Editing a nanobody against a thioredoxin

The target is thioredoxin from Burkholderiales: MNPALDDPDLRALLRATLAATPAGGAVICLCAAWCGTCRAYEPGFRQAAAAHPALAFRWLDVEDDADALGDLDIETFPTLVIGGADGAVRFAGPVLPQPAQITRLLHSLGL

The starting nanobody, numbered sequentially along the chain like the target, is: QVQLVESGGGLVQAGGSLRLSCAASGSISSIMALGWYRQAPGKQREVVATSRAYGDNKYADSVKGRFTISRDNDKNTVDLQMNNLKPEDTADYYCRAIARLTPTRPKTYWGQGTQVTVSS

Modelled complex:
Amino acid sequence: MNPALDDPDLRALLRATLAATPAGGAVICLCAAWCGTCRAYEPGFRQAAAAHPALAFRWLDVEDDADALGDLDIETFPTLVIGGADGAVRFAGPVLPQPAQITRLLHSLGL
Amino acid sequence: QVQLVESGGGLVQAGGSLRLSCAASGSISSIMALGWYRQAPGKQREVVATSRAYGDNKYADSVKGRFTISRDNDKNTVDLQMNNLKPEDTADYYCRAIARLTPTRPKTYWGQGTQVTVSS
Repeated sequence: MNPALDDPDLRALLRATLAATPAGGAVICLCAAWCGTCRAYEPGFRQAAAAHPALAFRWLDVEDDADALGDLDIETFPTLVIGGADGAVRFAGPVLPQPAQITRLLHSLGL
Repeated sequence: QVQLVESGGGLVQAGGSLRLSCAASGSISSIMALGWYRQAPGKQREVVATSRAYGDNKYADSVKGRFTISRDNDKNTVDLQMNNLKPEDTADYYCRAIARLTPTRPKTYWGQGTQVTVSS
């Protein structure tokens, strides 16, 4: 078990997302409105969501959605949190702002 | 660097009031958000209230109507007015800042905390 993937704040975020939108898994992006790279990434994130209708996609802003993030510390934008329907986190970390990476990452994670 | 210093904690009887203050100093122009969190013994730290640069203030459901967050840009402070206090509000209260180091790199800063004890 990866200790970073066992972070209680990450598990809580994933589980809350799946509770609100039951699905085969979730892809959560952590960003901020003041980040231009995030704004440029968002359309591709939405396109990836449309291409994977069995998964819940959620865009979170670190200021607007602070209650959902708890004590989670984010080092770089964009950051993804990905997990399965079992509520287990399978990936958490910074990613390149390249939407095609989402599909490849989901494949490698069995989603 | 950003420094956060909390003050105003103490012992108060249930039904009473306290006002917490968080003073920010250092690279304060980089701060994008300021808020209050709390941690009761044996529990995870939770958000209490957030003052955002853009948008409305937000509150935890357990404190709505009793707590008010306010920001003073001239003094670089964020205050938490806590009214009708309950024993369940007993906790260490922490100020948190989110700063923009670069367009893609946030940084979180925490104060040392101030203890609030509400006796019944």

Everything said here about structures and binding comes from computational prediction, not measurement.

Round 1 changes the binder's M to R at position 32, R to K at 52 and K to R at 107. The prediction classes this mutant as strongly affinity-reducing. In the starting design, M32 in CDR1 rests against target W34, R52 in CDR2 lies along target E63 and forms a salt bridge with D64, and K107 in CDR3 has no regular partner. The variant cannot be placed reliably, so we cannot tell which edit is responsible. The starting sequence remains the working design.

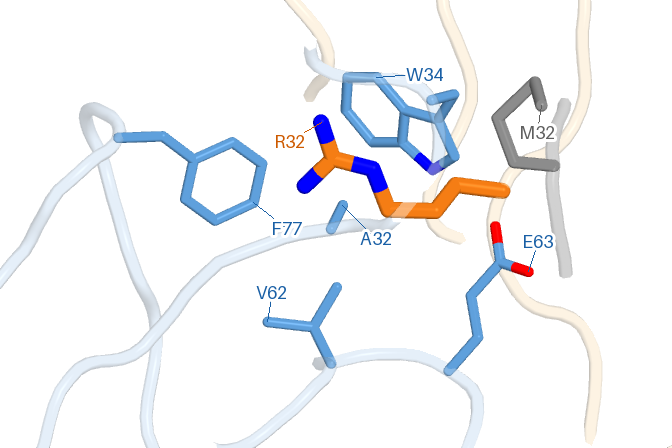
M to R at 32, overlaid on the earlier pose near target W34 and E63, with the old side chain gray, the new one orange and target residues blue. Throughout, dashed lines are the polar contacts of just the one model drawn; a bond that most other predictions lack is treated as absent in the text.

Round 2 makes M to R at 32, A to L at 33 and K to R at 107. For this variant, predicted affinity declines steeply. Binder A33 sits against target E63, so neighbouring interface residues are changing together, and again no trustworthy pose emerges. Putting a charge where methionine meets the tryptophan ring may be costly, but that edit is not isolated.

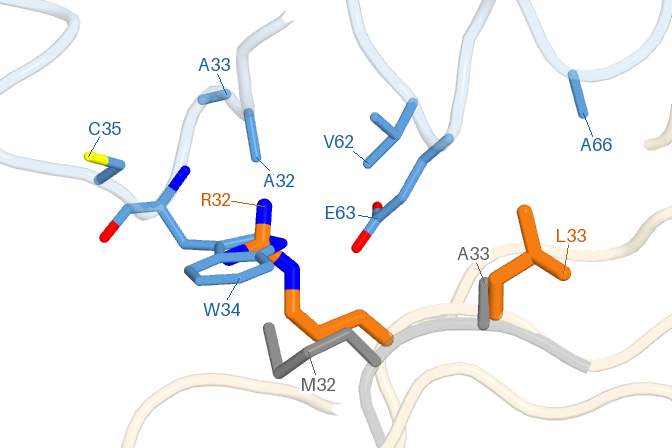
M to R at 32 and A to L at 33, overlaid on the earlier pose near target W34, V62 and E63.

Round 3 tries A to L at 53 and P to V at 106. The variant is predicted to associate less readily than the working design. Binder A53 has no lasting contact, whereas P106 in CDR3 nestles among target W34, I74, E75 and F77. Valine keeps the hydrophobic character but lacks the ring that restrains the backbone, which may matter here, though the pose is too uncertain to tell.

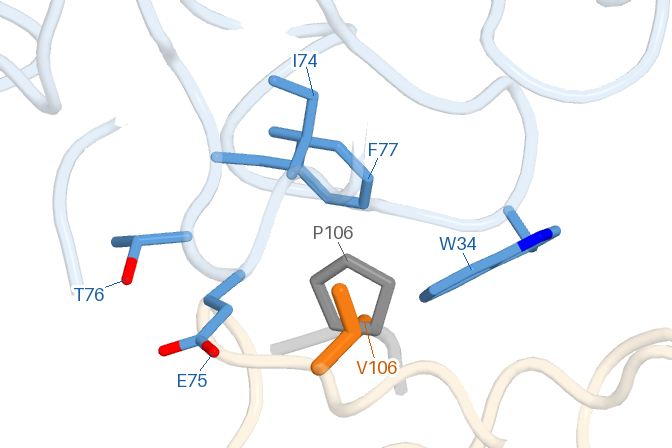
P to V at 106 with target W34, I74, E75 and F77.

Round 4 takes T to K at 102 and P to I at 106. Basically, the pair pushes predicted binding far downward. Binder T102 only grazes target W34, so the better-connected residue being lost is again the proline. The new side chains cannot be located with confidence, but a branched hydrophobe is looking like a poor substitute for it.

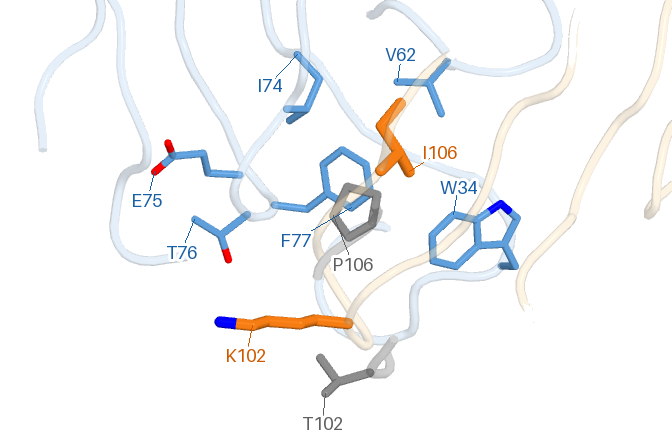
T to K at 102 and P to I at 106 with target W34, I74 and F77.

Round 5 brings R to T at 52 and R to F at 100. Together, these edits in the binding loops strongly disfavor binding in the model. Threonine cannot reproduce the salt bridge from binder R52 to target D64, and phenylalanine replaces a long, flexible side chain lying against target W34. Either could hurt, and there is no dependable pose to separate them.

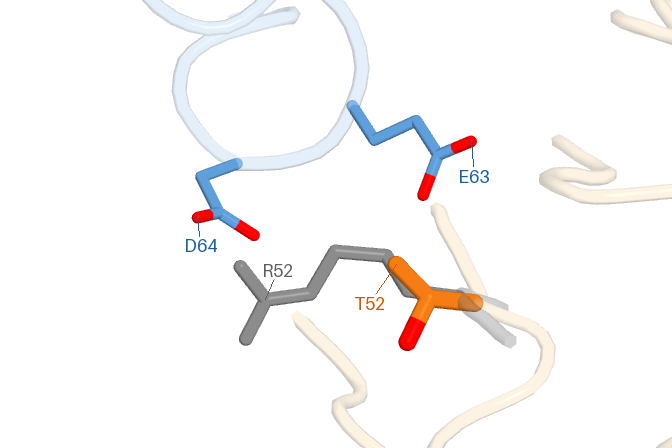
R to T at 52, overlaid on the earlier pose beside target E63 and D64.

Round 6 changes T to I at 50 and R to Y at 105. The computed verdict is strongly affinity-reducing. Both binder residues are peripheral, with T50 brushing target A66 and R105 brushing E75 and T76. The variant has no settled placement, and such light contacts do not explain so large a drop.

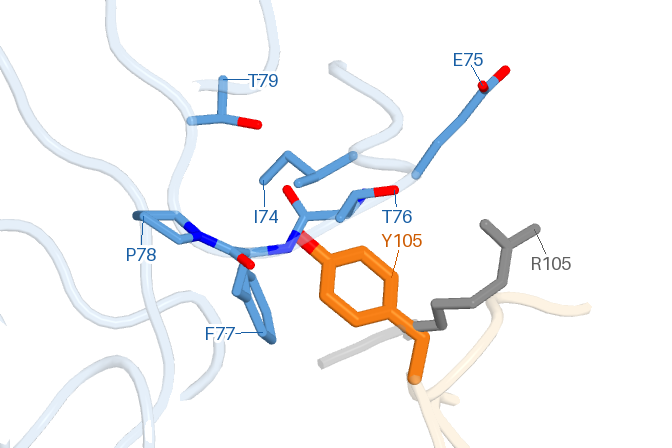
R to Y at 105, overlaid on the earlier pose near target E75, T76 and F77.

Round 7 edits CDR2 with T to V at 50, R to G at 52 and A to S at 53. Modelled affinity falls sharply. Binder positions 50 and 53 had little or no contact, while glycine at 52 removes the whole side chain facing target E63 and D64. The pose is unresolved, but as in round 5, I suspect the loss of positive charge beside these acids.

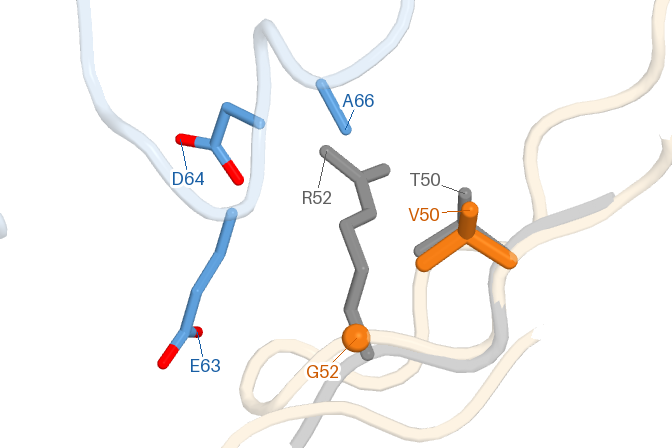
T to V at 50 and R to G at 52, overlaid on the earlier pose near target E63, D64 and A66.

Round 8 pairs A to L at 33 with Y to N at 54. This variant is predicted to associate much more readily, and it becomes the working design. Binder L33 lies against target E63 as alanine did, presumably covering more of the glutamate's aliphatic stem, while position 54 has no stable contact before or after. Elsewhere, binder R52 adds a salt bridge to E63, R96 hydrogen-bonds to the backbone of target L72, and W110 settles against target D71. Neither edit can take sole credit, but leucine at 33, also present in round 2, is evidently acceptable in this company.

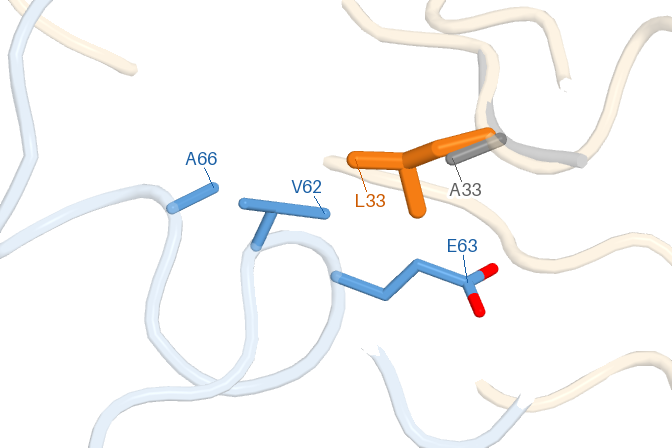
A to L at 33 with target V62, E63 and A66.

Round 9 makes M to R at 32 and P to A at 106. In short, these push expected binding downward. Binder R32 stays against target W34 and gains a salt bridge to E63. A106 keeps W34 and F77 and makes a backbone hydrogen bond with E75, but loses I74. Binder R96 also reaches target D71 and D73, and the T102 backbone bonds to W34. Perhaps these polar gains do not repay the cost of shedding water and losing the proline's fit. The working design stays.

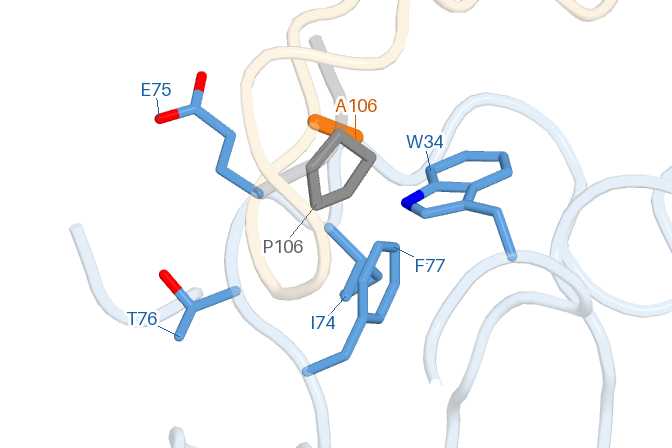
P to A at 106 with target W34, I74, E75 and F77.

Round 10 combines M to R at 32 with T to N at 104. These interface edits heavily disfavor predicted binding. Binder T104 had rested against target T37 while pairing its backbone with F77. Asparagine could in principle keep that pairing, but no reliable pose shows whether it does. Arginine at 32 is the recurring suspect.

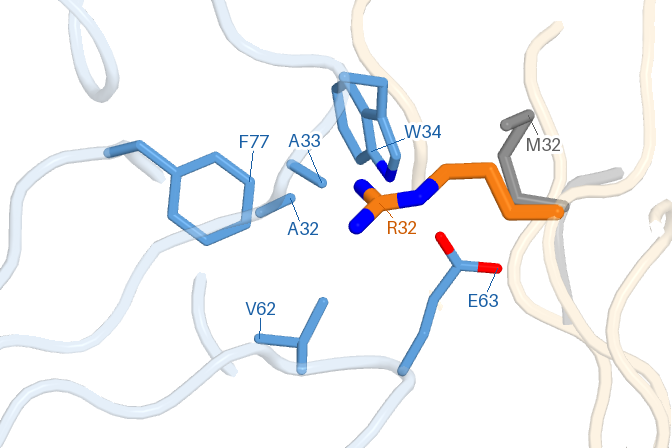
M to R at 32, overlaid on the earlier pose near target W34, V62 and E63.

Round 11 tries K to R at 107 and T to S at 108. The model classes this mutant as strongly affinity-reducing. Binder K107 has no persistent contact and T108 only skims target D73. The variant's placement is uncertain, and the contacts do not explain why such conservative edits cost so much.

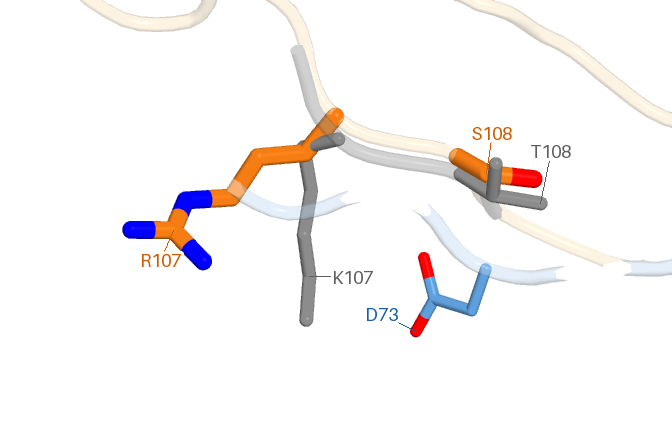
K to R at 107 and T to S at 108, overlaid on the earlier pose near target D73.

Round 12 makes M to R at 32, P to A at 106 and T to S at 108. Computed affinity declines. Binder R32 and A106 behave much as in round 9, bridging to target E63 and bonding to the E75 backbone while letting go of I74. Binder S108 now hydrogen-bonds to target D73, K107 forms a salt bridge with E75, and R96 meets D71. Once more, added polar contacts do not make a better design.

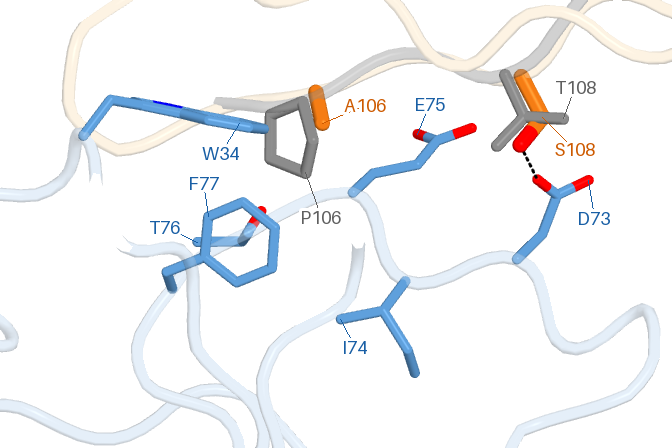
P to A at 106 and T to S at 108 with target W34, D73, I74 and E75.

Round 13 takes M to R at 32, N to D at 54 and I to L at 98. The variant is expected to associate far less readily than the working design, and it has no convincing pose. Binder N54 had no regular partner and I98 only brushed target V62. Besides replacing the methionine against W34 again, this round adds negative charge to a loop facing target acids, which could also be unhelpful.

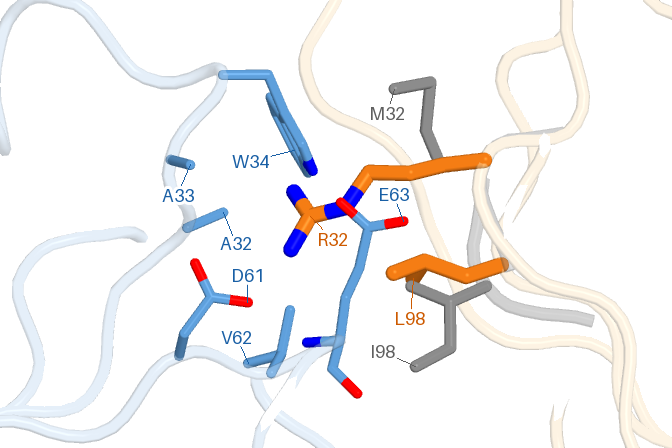
M to R at 32 and I to L at 98, overlaid on the earlier pose near target W34, V62 and E63.

Round 14 brings R to V at 100 and P to L at 106. Put simply, predicted binding goes a long way down. Both original binder residues lie against target W34, and the proline also meets I74, E75 and F77. The new arrangement is unclear, but it appears that hydrophobicity alone is not enough to suit this patch.

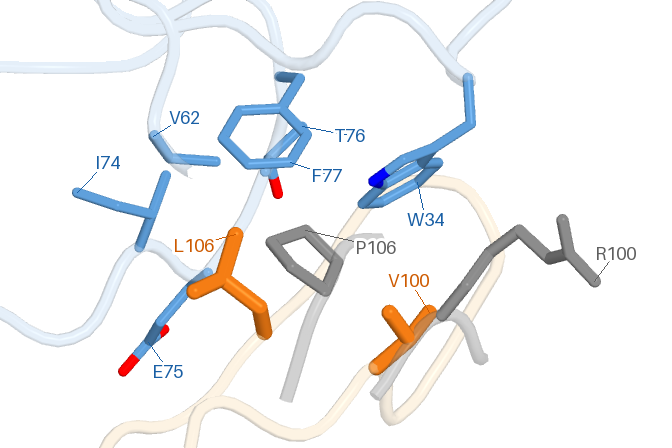
R to V at 100 and P to L at 106 with target W34, I74 and F77.

Round 15 changes I to L at 98 and T to N at 104. These CDR3 edits favor binding in the prediction and enter the working design. Where isoleucine hardly reached target V62, binder L98 sits against both V62 and W34, plausibly because its branch lies farther from the backbone. Binder N104 keeps the backbone pairing with target F77, and its amide suits the hydroxyl of T37, turning a simple contact into a hydrogen bond. The gain comes despite losing the binder's R96 bond to L72 and W110 contact with D71. Both edits previously lost alongside arginine at 32, which strengthens the suspicion against that residue.

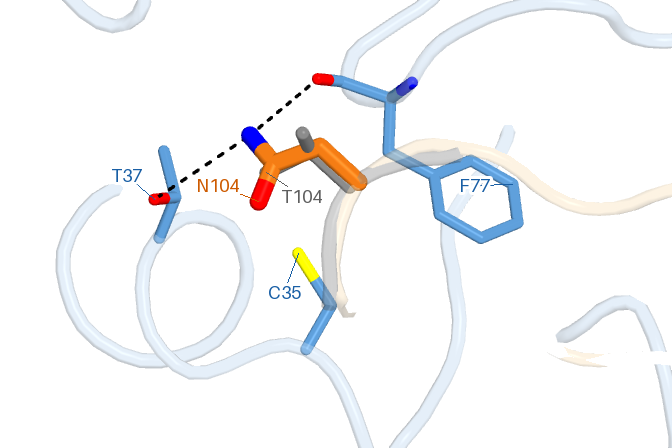
T to N at 104 with target C35, T37 and F77.

Round 16 makes R to K at 52, K to R at 107 and T to S at 108. The prediction is affinity-enhancing, and all three are carried forward. Binder K52 still lies along target E63 and keeps the salt bridge to D64, though not the one to E63. Positions 107 and 108 have no consistent contact before or after. The contacts do not explain the gain, and since those two edits fared badly in round 11, their effect seems to depend on the surrounding sequence.

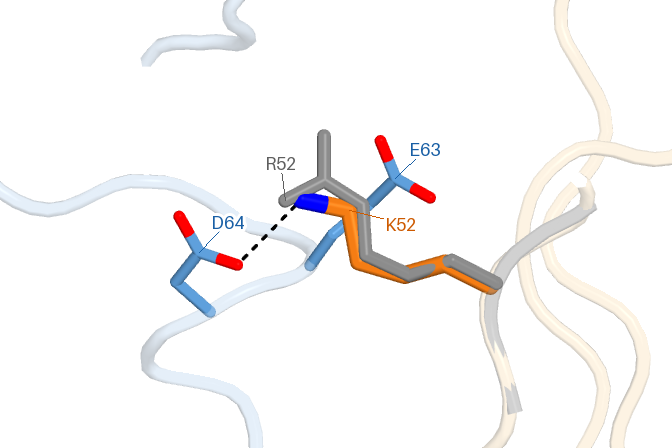
R to K at 52 with target E63 and D64.

Round 17 tries K to R at 58, R to D at 96 and P to A at 106. Predicted affinity drops sharply, so the working design stands. Binder R58 keeps lysine's hydrogen bond to the backbone of target D64 and also leans on that residue. R96 had grazed target A66, while D96 makes no lasting contact and may be repelled by this acidic surface. A106 again gives up I74, keeping F77 and picking up W34 and the E75 backbone. Binder R107 gains a salt bridge to E75, but N104 loses its bond to T37, hinting that CDR3 sits differently.

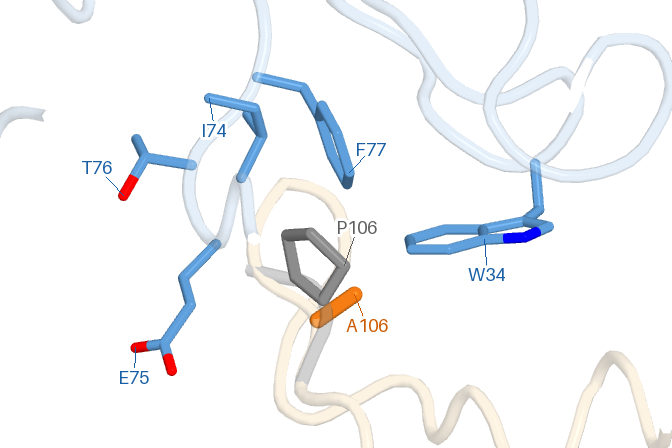
P to A at 106 with target W34, I74, E75 and F77.

The best design overall comes from round 16. It carries L33, K52, N54, L98, N104, R107 and S108, has a confidently modelled interface, and is predicted to bind far better than the start: QVQLVESGGGLVQAGGSLRLSCAASGSISSIMLLGWYRQAPGKQREVVATSKANGDNKYADSVKGRFTISRDNDKNTVDLQMNNLKPEDTADYYCRALARLTPNRPRSYWGQGTQVTVSS

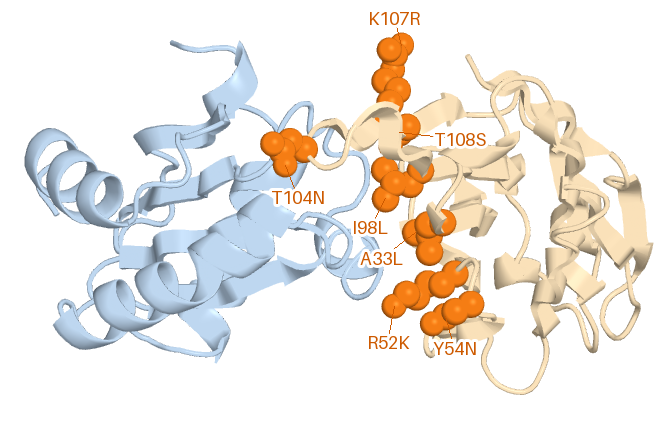
The whole final complex, with the target pale blue, the binder pale orange and side chains that differ from the start as orange spheres.

The predictions favor a binder that surrounds target W34 with aliphatic surface, here from M32, L98 and the stem of R100, with a backbone hydrogen bond from P103. Binder L98 also covers target V62, and P106 fits against I74 and F77. At binder position 104, asparagine can hydrogen-bond to target T37 while its backbone pairs with F77.

The target's acidic stretch is best met in these models by positive charge and close packing. Binder L33 and K52 lie against E63, K52 bridges to D64, and K58 bonds to the D64 backbone. From the framework, R45 forms a salt bridge with target D71 and V47 rests on D67. Either lysine or arginine can serve at 52.

The predictions argue against arginine at 32, replacing the proline at 106 or the arginine at 100, removing the charge at 52, and introducing aspartate at 54 or 96. Each was tried only alongside other edits, so these cautions are inferences, best supported at 32 and 106, where every attempt lost ground even when it added salt bridges or hydrogen bonds.